The target is a bacterial DNA-binding transcriptional regulator of the MarR family, and the binder is a nanobody, numbered sequentially along its chain.

Target sequence: MHYKDCIMFQMAKAYQRVHAEFKSGAAELGLTPIQCLVLQAVFEEPGLSSGEIGQRLHIDSATLSGILERLIERGWVVKNTSAKDRRVLEIHPTEQAMEQKTALDGMVESLNEKVLASFRVEEKMLLRRMLEDLAQ

Starting nanobody: QVQLVESGGGLVRPGGSLRLSCAASGSLSGVIYLGWYRQAPGKQRELVARIFSVGRTDYADSVKGRFTISRDNAKNAVYLQMNSLKPEDTAVYYCNAFYATSTSTEYWGQGTQVTVSS

Predicted structure:
Amino acid sequence: MHYKDCIMFQMAKAYQRVHAEFKSGAAELGLTPIQCLVLQAVFEEPGLSSGEIGQRLHIDSATLSGILERLIERGWVVKNTSAKDRRVLEIHPTEQAMEQKTALDGMVESLNEKVLASFRVEEKMLLRRMLEDLAQ
Amino acid sequence: QVQLVESGGGLVRPGGSLRLSCAASGSLSGVIYLGWYRQAPGKQRELVARIFSVGRTDYADSVKGRFTISRDNAKNAVYLQMNSLKPEDTAVYYCNAFYATSTSTEYWGQGTQVTVSS
């Protein structure tokens, strides 16, 4: 097998290309690509714990803690003691963050369209299914 | 900036029903969730139900299936339908509005008494 046919090489190359596009787009909001992903999860499901966010996004707790700290510092999210369990901190988007939700969602949608533009609809469906299966 | 006024409390027999109402005066723009809390004598205030502006609802385990929270945006009101009431539901019920500012701002009503007794 030629090294360029190795799936690990192909995935790394594809990731580098996709990440570069998202990095450029996210920077317009003062964010990194992973910060945008975390924010989308928080907008979709306000009040999740950091553990629940980590499960949704497949991000380990140490990495997620650092991401959340930076989002808190910049006024995108807050941690609040859960009314259901005082040992749990809930993550909520701030009012200022909610004002920018449409811009963030629109940027993410546009970048998805851009990076997948060369694929037909059926190819996009298959690619997403295959990526989900690989990530298990 | 937001004032919340509860109504609908009272005395009811076990198995009975009550509907609590909370009227908001002022703007609810930017609210993250509206909710109902309760506090029985000698106990800590606890969440009963909340409804997020995105539509999701949460309930305390002790009230799931018996209580329903709803919101009427046109009337600027939130409701708690309480069915199959038990003596353990006896408490002062408070309406709450939560805003996720940098300091996490909450507004509270003055409370309405619910008593479930034979």

The site spans the target's strand residues V78, N80, E90, H92 and P93, loops carrying P46, A83 and K84, and helical residues including F43, E95 and M98. Every structure and outcome here is a computer prediction, with no binding measured.

## Positions 53 and 56

In the nanobody's CDR2, S53 has no steady target contact, while R56 hydrogen-bonds to the backbone of target P46. What do S53Y and R56K do together?

The pair brings a large predicted gain in affinity and becomes the best design so far. Y53 hydrogen-bonds to the backbone of target F43 and rests against P46, P93 and M98, while K56 only grazes P46. Elsewhere, binder I32 picks up target H92 and P93, binder F52 picks up G47, and binder Y37 loses A83. The tyrosine plausibly covers a nonpolar patch, but this variant cannot separate the two edits.

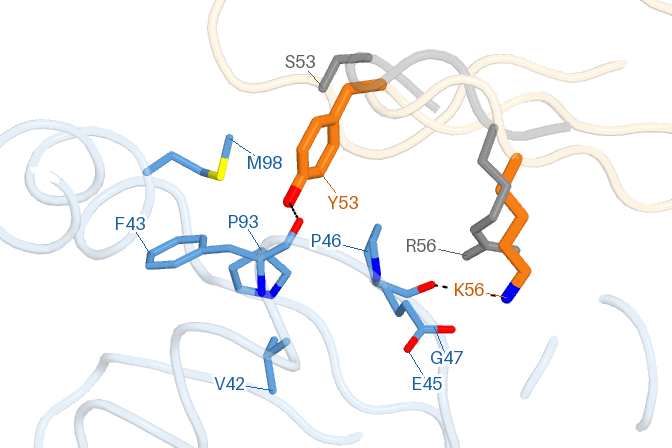
S53Y and R56K near target F43, P46, P93 and M98, with old side chains gray, new ones orange and target residues blue. In every panel, a dashed line is a polar contact in that particular model; the text follows the consensus of the predictions, so the two can differ.

## Asparagine at 98

F98 in CDR3 lies against target N80 and H92. How does F98N fare?

It is expected to reduce affinity sharply, and the nanobody can no longer be placed reliably. A small polar amide probably cannot replace the ring's broad contact with the target's strands.

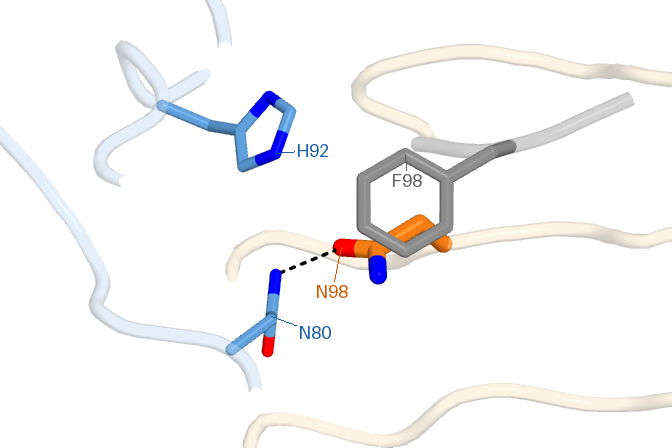
F98N with target N80 and H92.

## Asparagine at 102

S102 in CDR3 just brushes target V78. What follows from S102N?

Predicted affinity is essentially unchanged, and the edit is not kept. N102 brushes V78 too, suggesting a peripheral position where either polar residue will do.

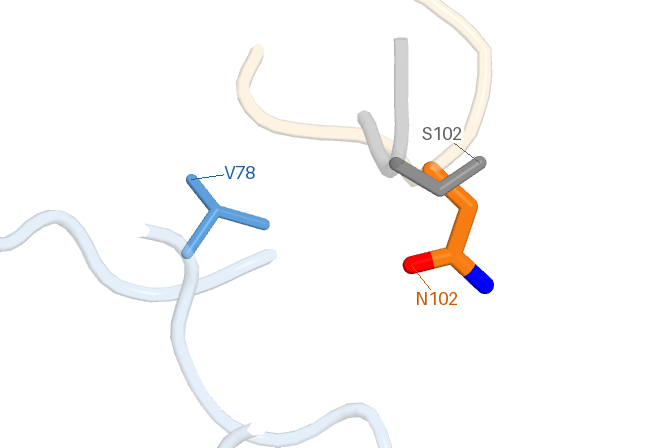
S102N beside target V78.

## Glutamate at 33

In the best design so far, Y33 in CDR1 lightly touches target A83 and H92. What is the effect of Y33E?

A large predicted loss follows, with no dependable binding pose. Despite its light contacts, the ring may support neighboring binder residues, and a charge could be costly in a partly buried spot.

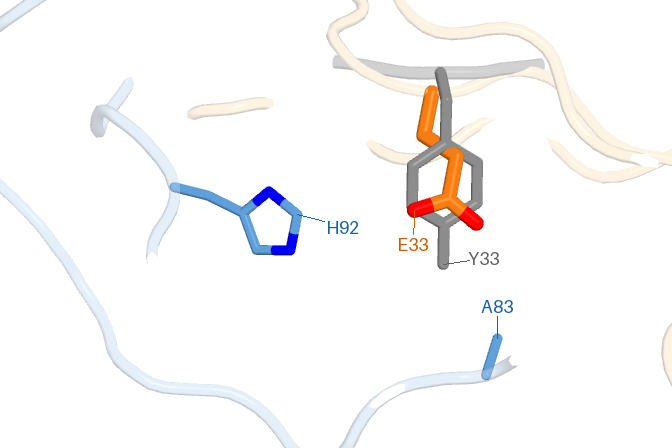
Y33E overlaid on the earlier pose, with target A83 and H92.

## Glycine at 53

Binder Y53 bonds to the backbone of target F43 and contacts P46, P93 and M98. What does Y53G do?

This edit is expected to reduce affinity greatly, leaving the pose uncertain. Glycine has no side chain to cover the patch, and it may also loosen the loop.

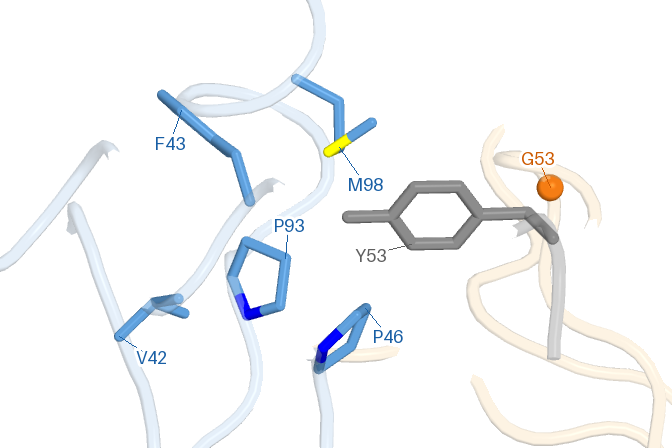
Y53G among target V42, F43, P46, P93 and M98.

## Alanine at 53

How does Y53A compare with the same tyrosine and its contacts to target F43, P46, P93 and M98?

The predicted loss is again large. A53 makes no lasting target contact, binder I32 loses H92, F52 loses G47, and Y37 regains A83. Since alanine is less flexible than glycine and K56 is still present, the tyrosine side chain itself appears to matter.

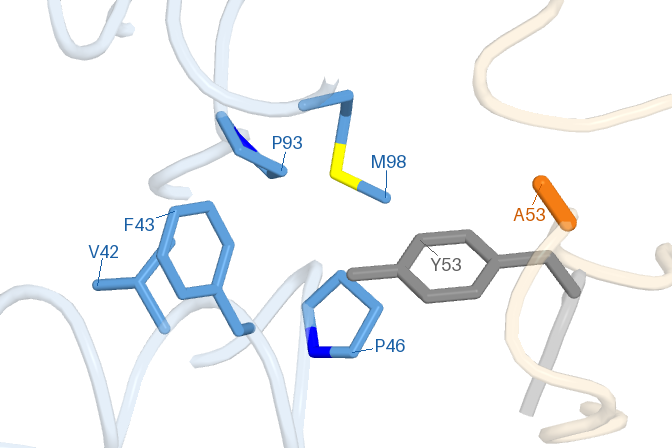
Y53A with target V42, F43, P46, P93 and M98.

## Positions 52 and 53

F52 in CDR2 meets target P46, G47 and H92, next to Y53 on its patch. What comes of F52W with Y53S?

Together they are expected to reduce affinity steeply, and no trustworthy pose emerges. Losing the tyrosine could explain this by itself, so tryptophan's own effect remains unknown.

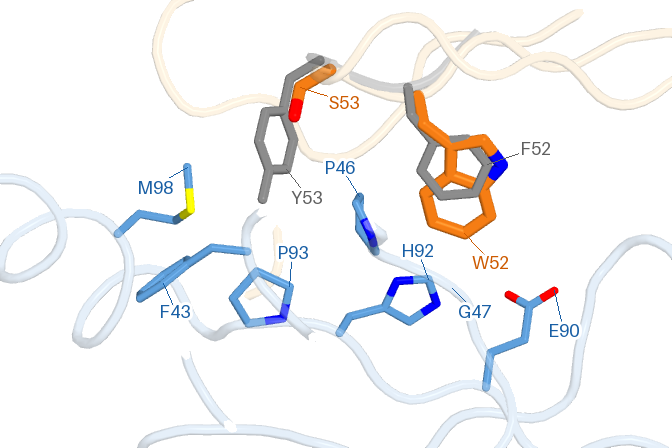
F52W and Y53S overlaid on the earlier pose, near target F43, P46, G47 and H92.

## Positions 50 and 98

R50 in CDR2 forms a salt bridge with target E90, and binder F98 contacts N80 and H92. What happens with R50K and F98T?

The result is a large predicted loss, with the nanobody's placement in doubt. Lysine keeps the charge but lacks arginine's forked hydrogen-bonding group, and threonine removes a ring. Either edit or both could be responsible.

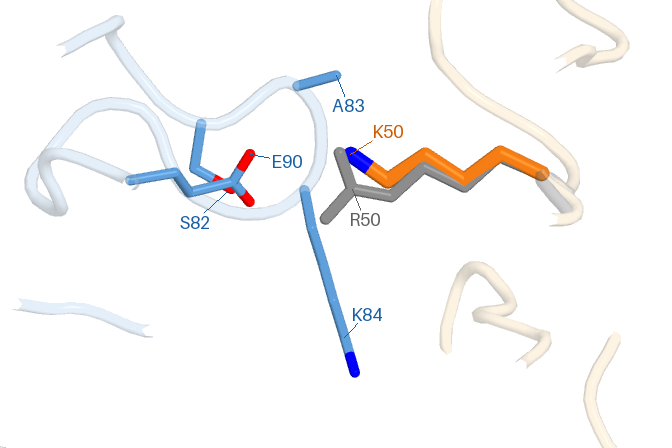
R50K overlaid on the earlier pose, with target S82, A83, K84 and E90.

## Leucine at 52

Binder F52 sits against target P46, G47 and H92. How does F52L change things?

Predicted affinity falls a long way, and the model settles on no reliable pose. Nonpolar character alone seems insufficient: a flat ring probably fits against proline and glycine better than a branched chain does.

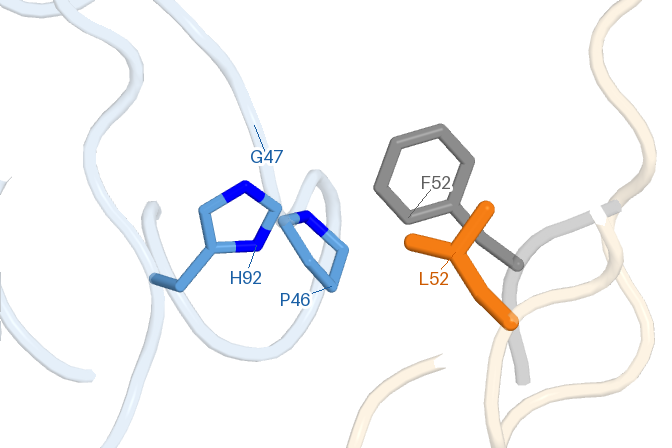
F52L beside target P46, G47 and H92.

## Phenylalanine at 33

Binder Y33 grazes target A83 and H92. What does removing its hydroxyl through Y33F do?

It is expected to reduce affinity, though less than Y33E. F33 lies against target H92, so the contacts do not explain the loss. Both variants at this position suggest that ring and hydroxyl each contribute.

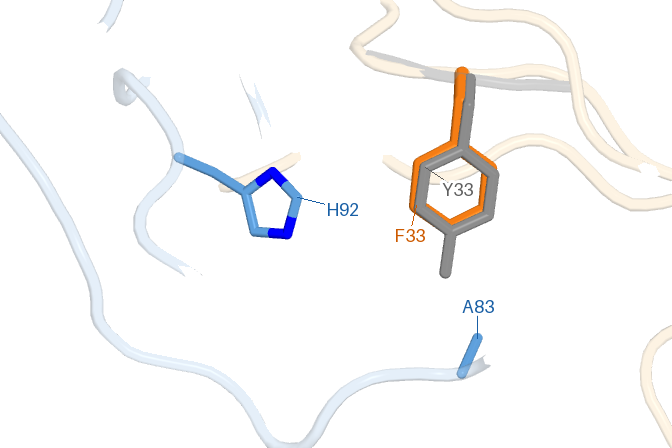
Y33F with target A83 and H92.

## Positions 54 and 56

In CDR2, V54 rests on target P46 and K56 skims it. How do V54H and K56Y fare together?

They give a large predicted loss and no well-defined pose. Two new rings may crowd the target's loop, though neither edit is tested alone.

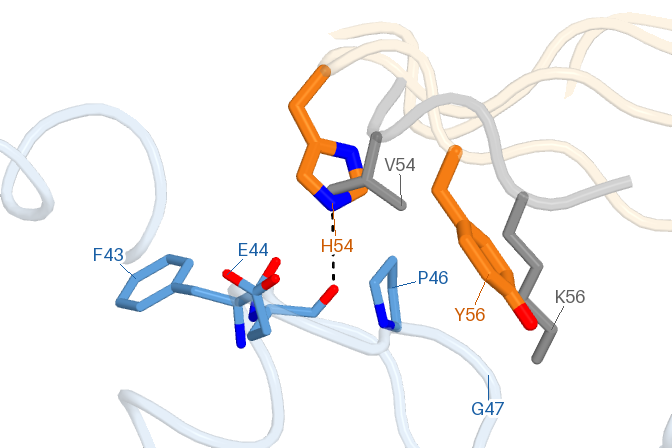
V54H and K56Y near target F43, E44, P46 and G47.

## Glutamate at 98

What does F98E do where the binder's ring meets target N80 and H92?

Here the predicted loss is severe, and the pose becomes unreliable. As with asparagine and threonine, the likely problem is a polar group replacing a broad nonpolar face, now with a charge to bury as well.

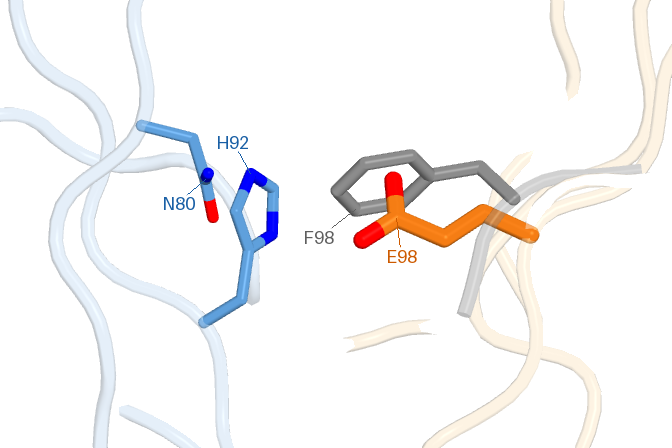
F98E overlaid on the earlier pose, with target N80 and H92.

## Serine at 100

A100 in CDR3 lightly touches target V78, H92, P93, T94 and E95. What is the effect of A100S?

The edit is expected to reduce affinity substantially, even though S100 hydrogen-bonds to the backbone of target P93. In such enclosed surroundings, one bond may not repay the cost of fitting in a hydroxyl and stripping away its water.

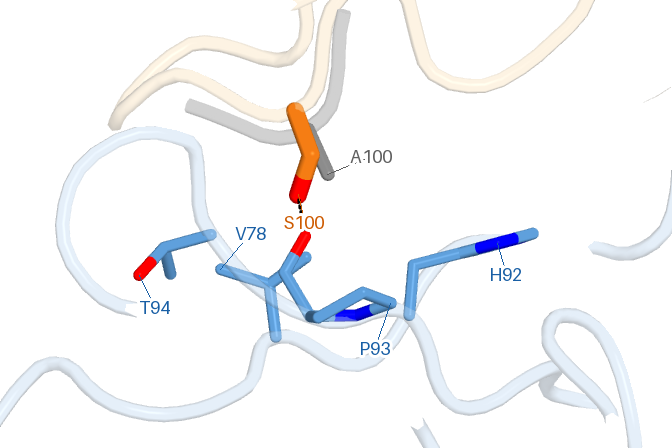
A100S among target V78, H92, P93 and T94.

## Valine at 50

Binder R50 pairs with target E90. What follows from R50V?

A large predicted loss results, with no convincing pose. Valine is short and uncharged, so the salt bridge probably matters. The earlier lysine variant keeps the charge, but its second edit prevents a clean comparison.

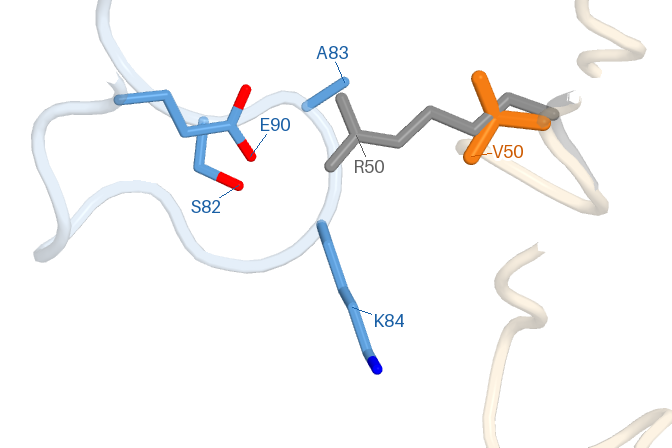
R50V overlaid on the earlier pose, with target S82, A83, K84 and E90.

## Threonine at 30

G30 in CDR1 makes no lasting contact with the target. What does G30T do?

It is expected to enhance affinity, and it joins S53Y and R56K in the best design so far. T30 hydrogen-bonds to target E95 and nestles against E95 and M98. Threonine likely suits this helix by offering a hydroxyl to the acid and a methyl group to the nonpolar surface.

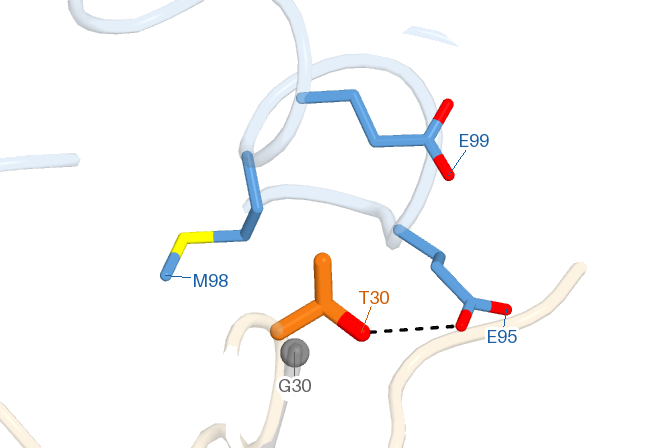
G30T near target E95, M98 and E99.

## Isoleucine at 99

Y99 in CDR3 makes only glancing contact with target E95. How does Y99I fare?

This is a predicted gain, and the edit is carried forward. I99 sits more firmly against E95, although binder F52 loses target G47 and Y53 loses P93. The compact side chain may fit the glutamate's nonpolar stem better than the ring does.

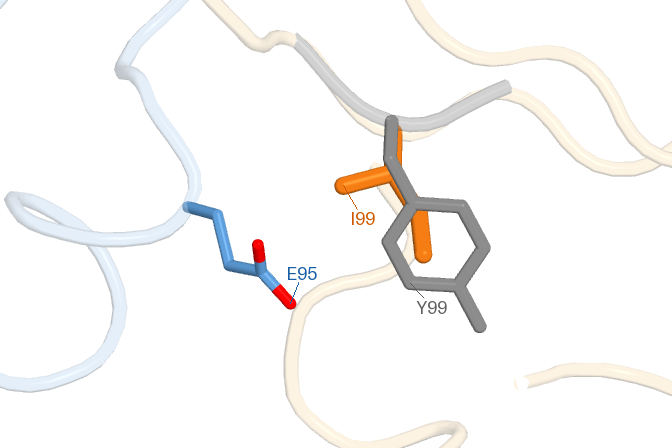
Y99I beside target E95.

## Phenylalanine at 30

Binder T30 hydrogen-bonds to target E95 and contacts E95 and M98. What comes of T30F?

It is expected to reduce affinity and is dropped. F30 touches target E95, M98 and E99, but the hydrogen bond is gone and binder I99 loses its contact with E95. The wider reach apparently does not make up for those losses.

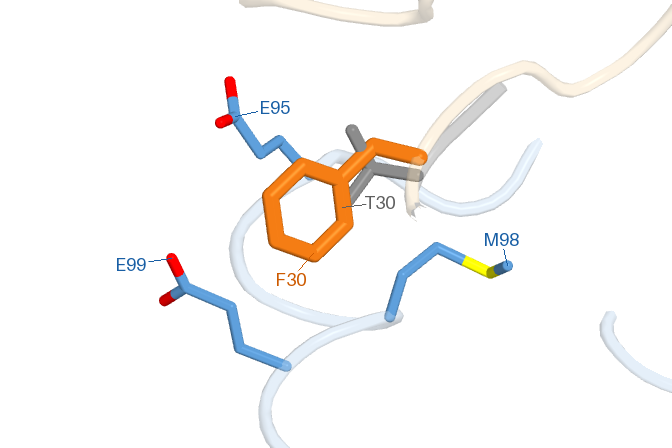
T30F with target E95, M98 and E99.

## Positions 52 and 104

Binder F52 now rests on target P46, and S104 in CDR3 hydrogen-bonds to target N80. What do F52H and S104P do together?

The pair brings a large predicted loss, with no secure pose. Histidine is smaller and more polar than phenylalanine, while proline removes the hydroxyl and constrains the backbone. Their effects cannot be separated.

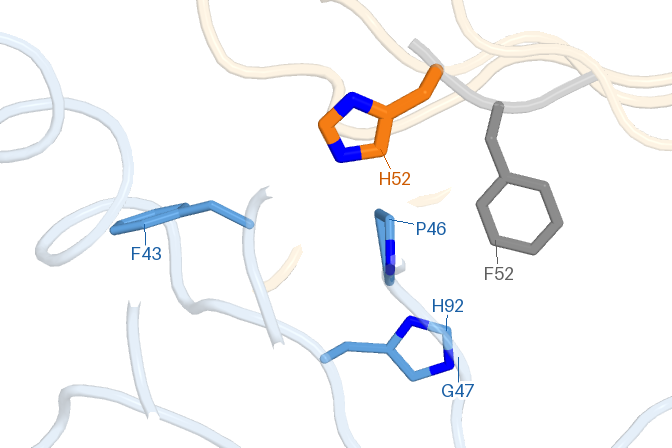
F52H near target F43, P46, G47 and H92.

## The resulting design

The overall best design carries G30T, S53Y, R56K and Y99I. Its interface is modelled with confidence, and it shows a large predicted gain in affinity over the start.

Final nanobody: QVQLVESGGGLVRPGGSLRLSCAASGSLSTVIYLGWYRQAPGKQRELVARIFYVGKTDYADSVKGRFTISRDNAKNAVYLQMNSLKPEDTAVYYCNAFIATSTSTEYWGQGTQVTVSS

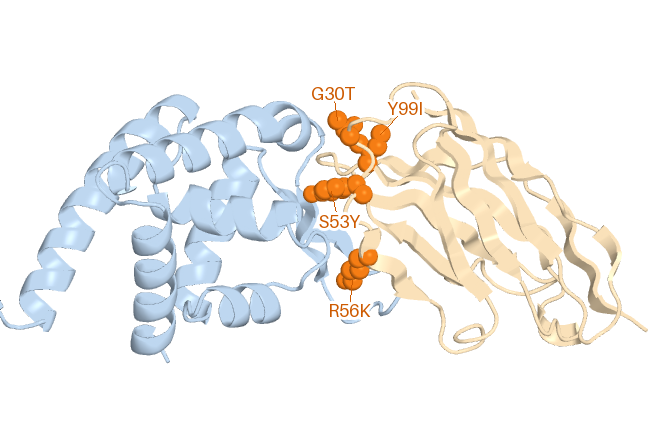
The final complex, with the target pale blue, the binder pale orange and changed side chains as orange spheres.

## What this target wants

The predictions favor an aromatic core on the binder: tyrosine at 53 to reach the target's F43 backbone, P46 and M98, phenylalanine at 52 against P46, and phenylalanine at 98 against H92. They also favor tyrosine at 33 and arginine at 50, the latter opposite target E90.

Around target E95, they favor compact side chains: threonine at 30 for a hydrogen bond, isoleucine at 99 for close contact, and alanine at 100, whose backbone bonds to that of E95. Binder I32, L47, V54 and S104 add contacts but are not tested singly, and binder K64 remains near the like charge of target K84. Position 102 accepts serine or asparagine.

The predictions argue against shrinking the aromatic residues, putting polar or acidic groups at 98 or an acid at 33, removing the charge at 50, and placing a bulky ring at 30 or a hydroxyl at 100.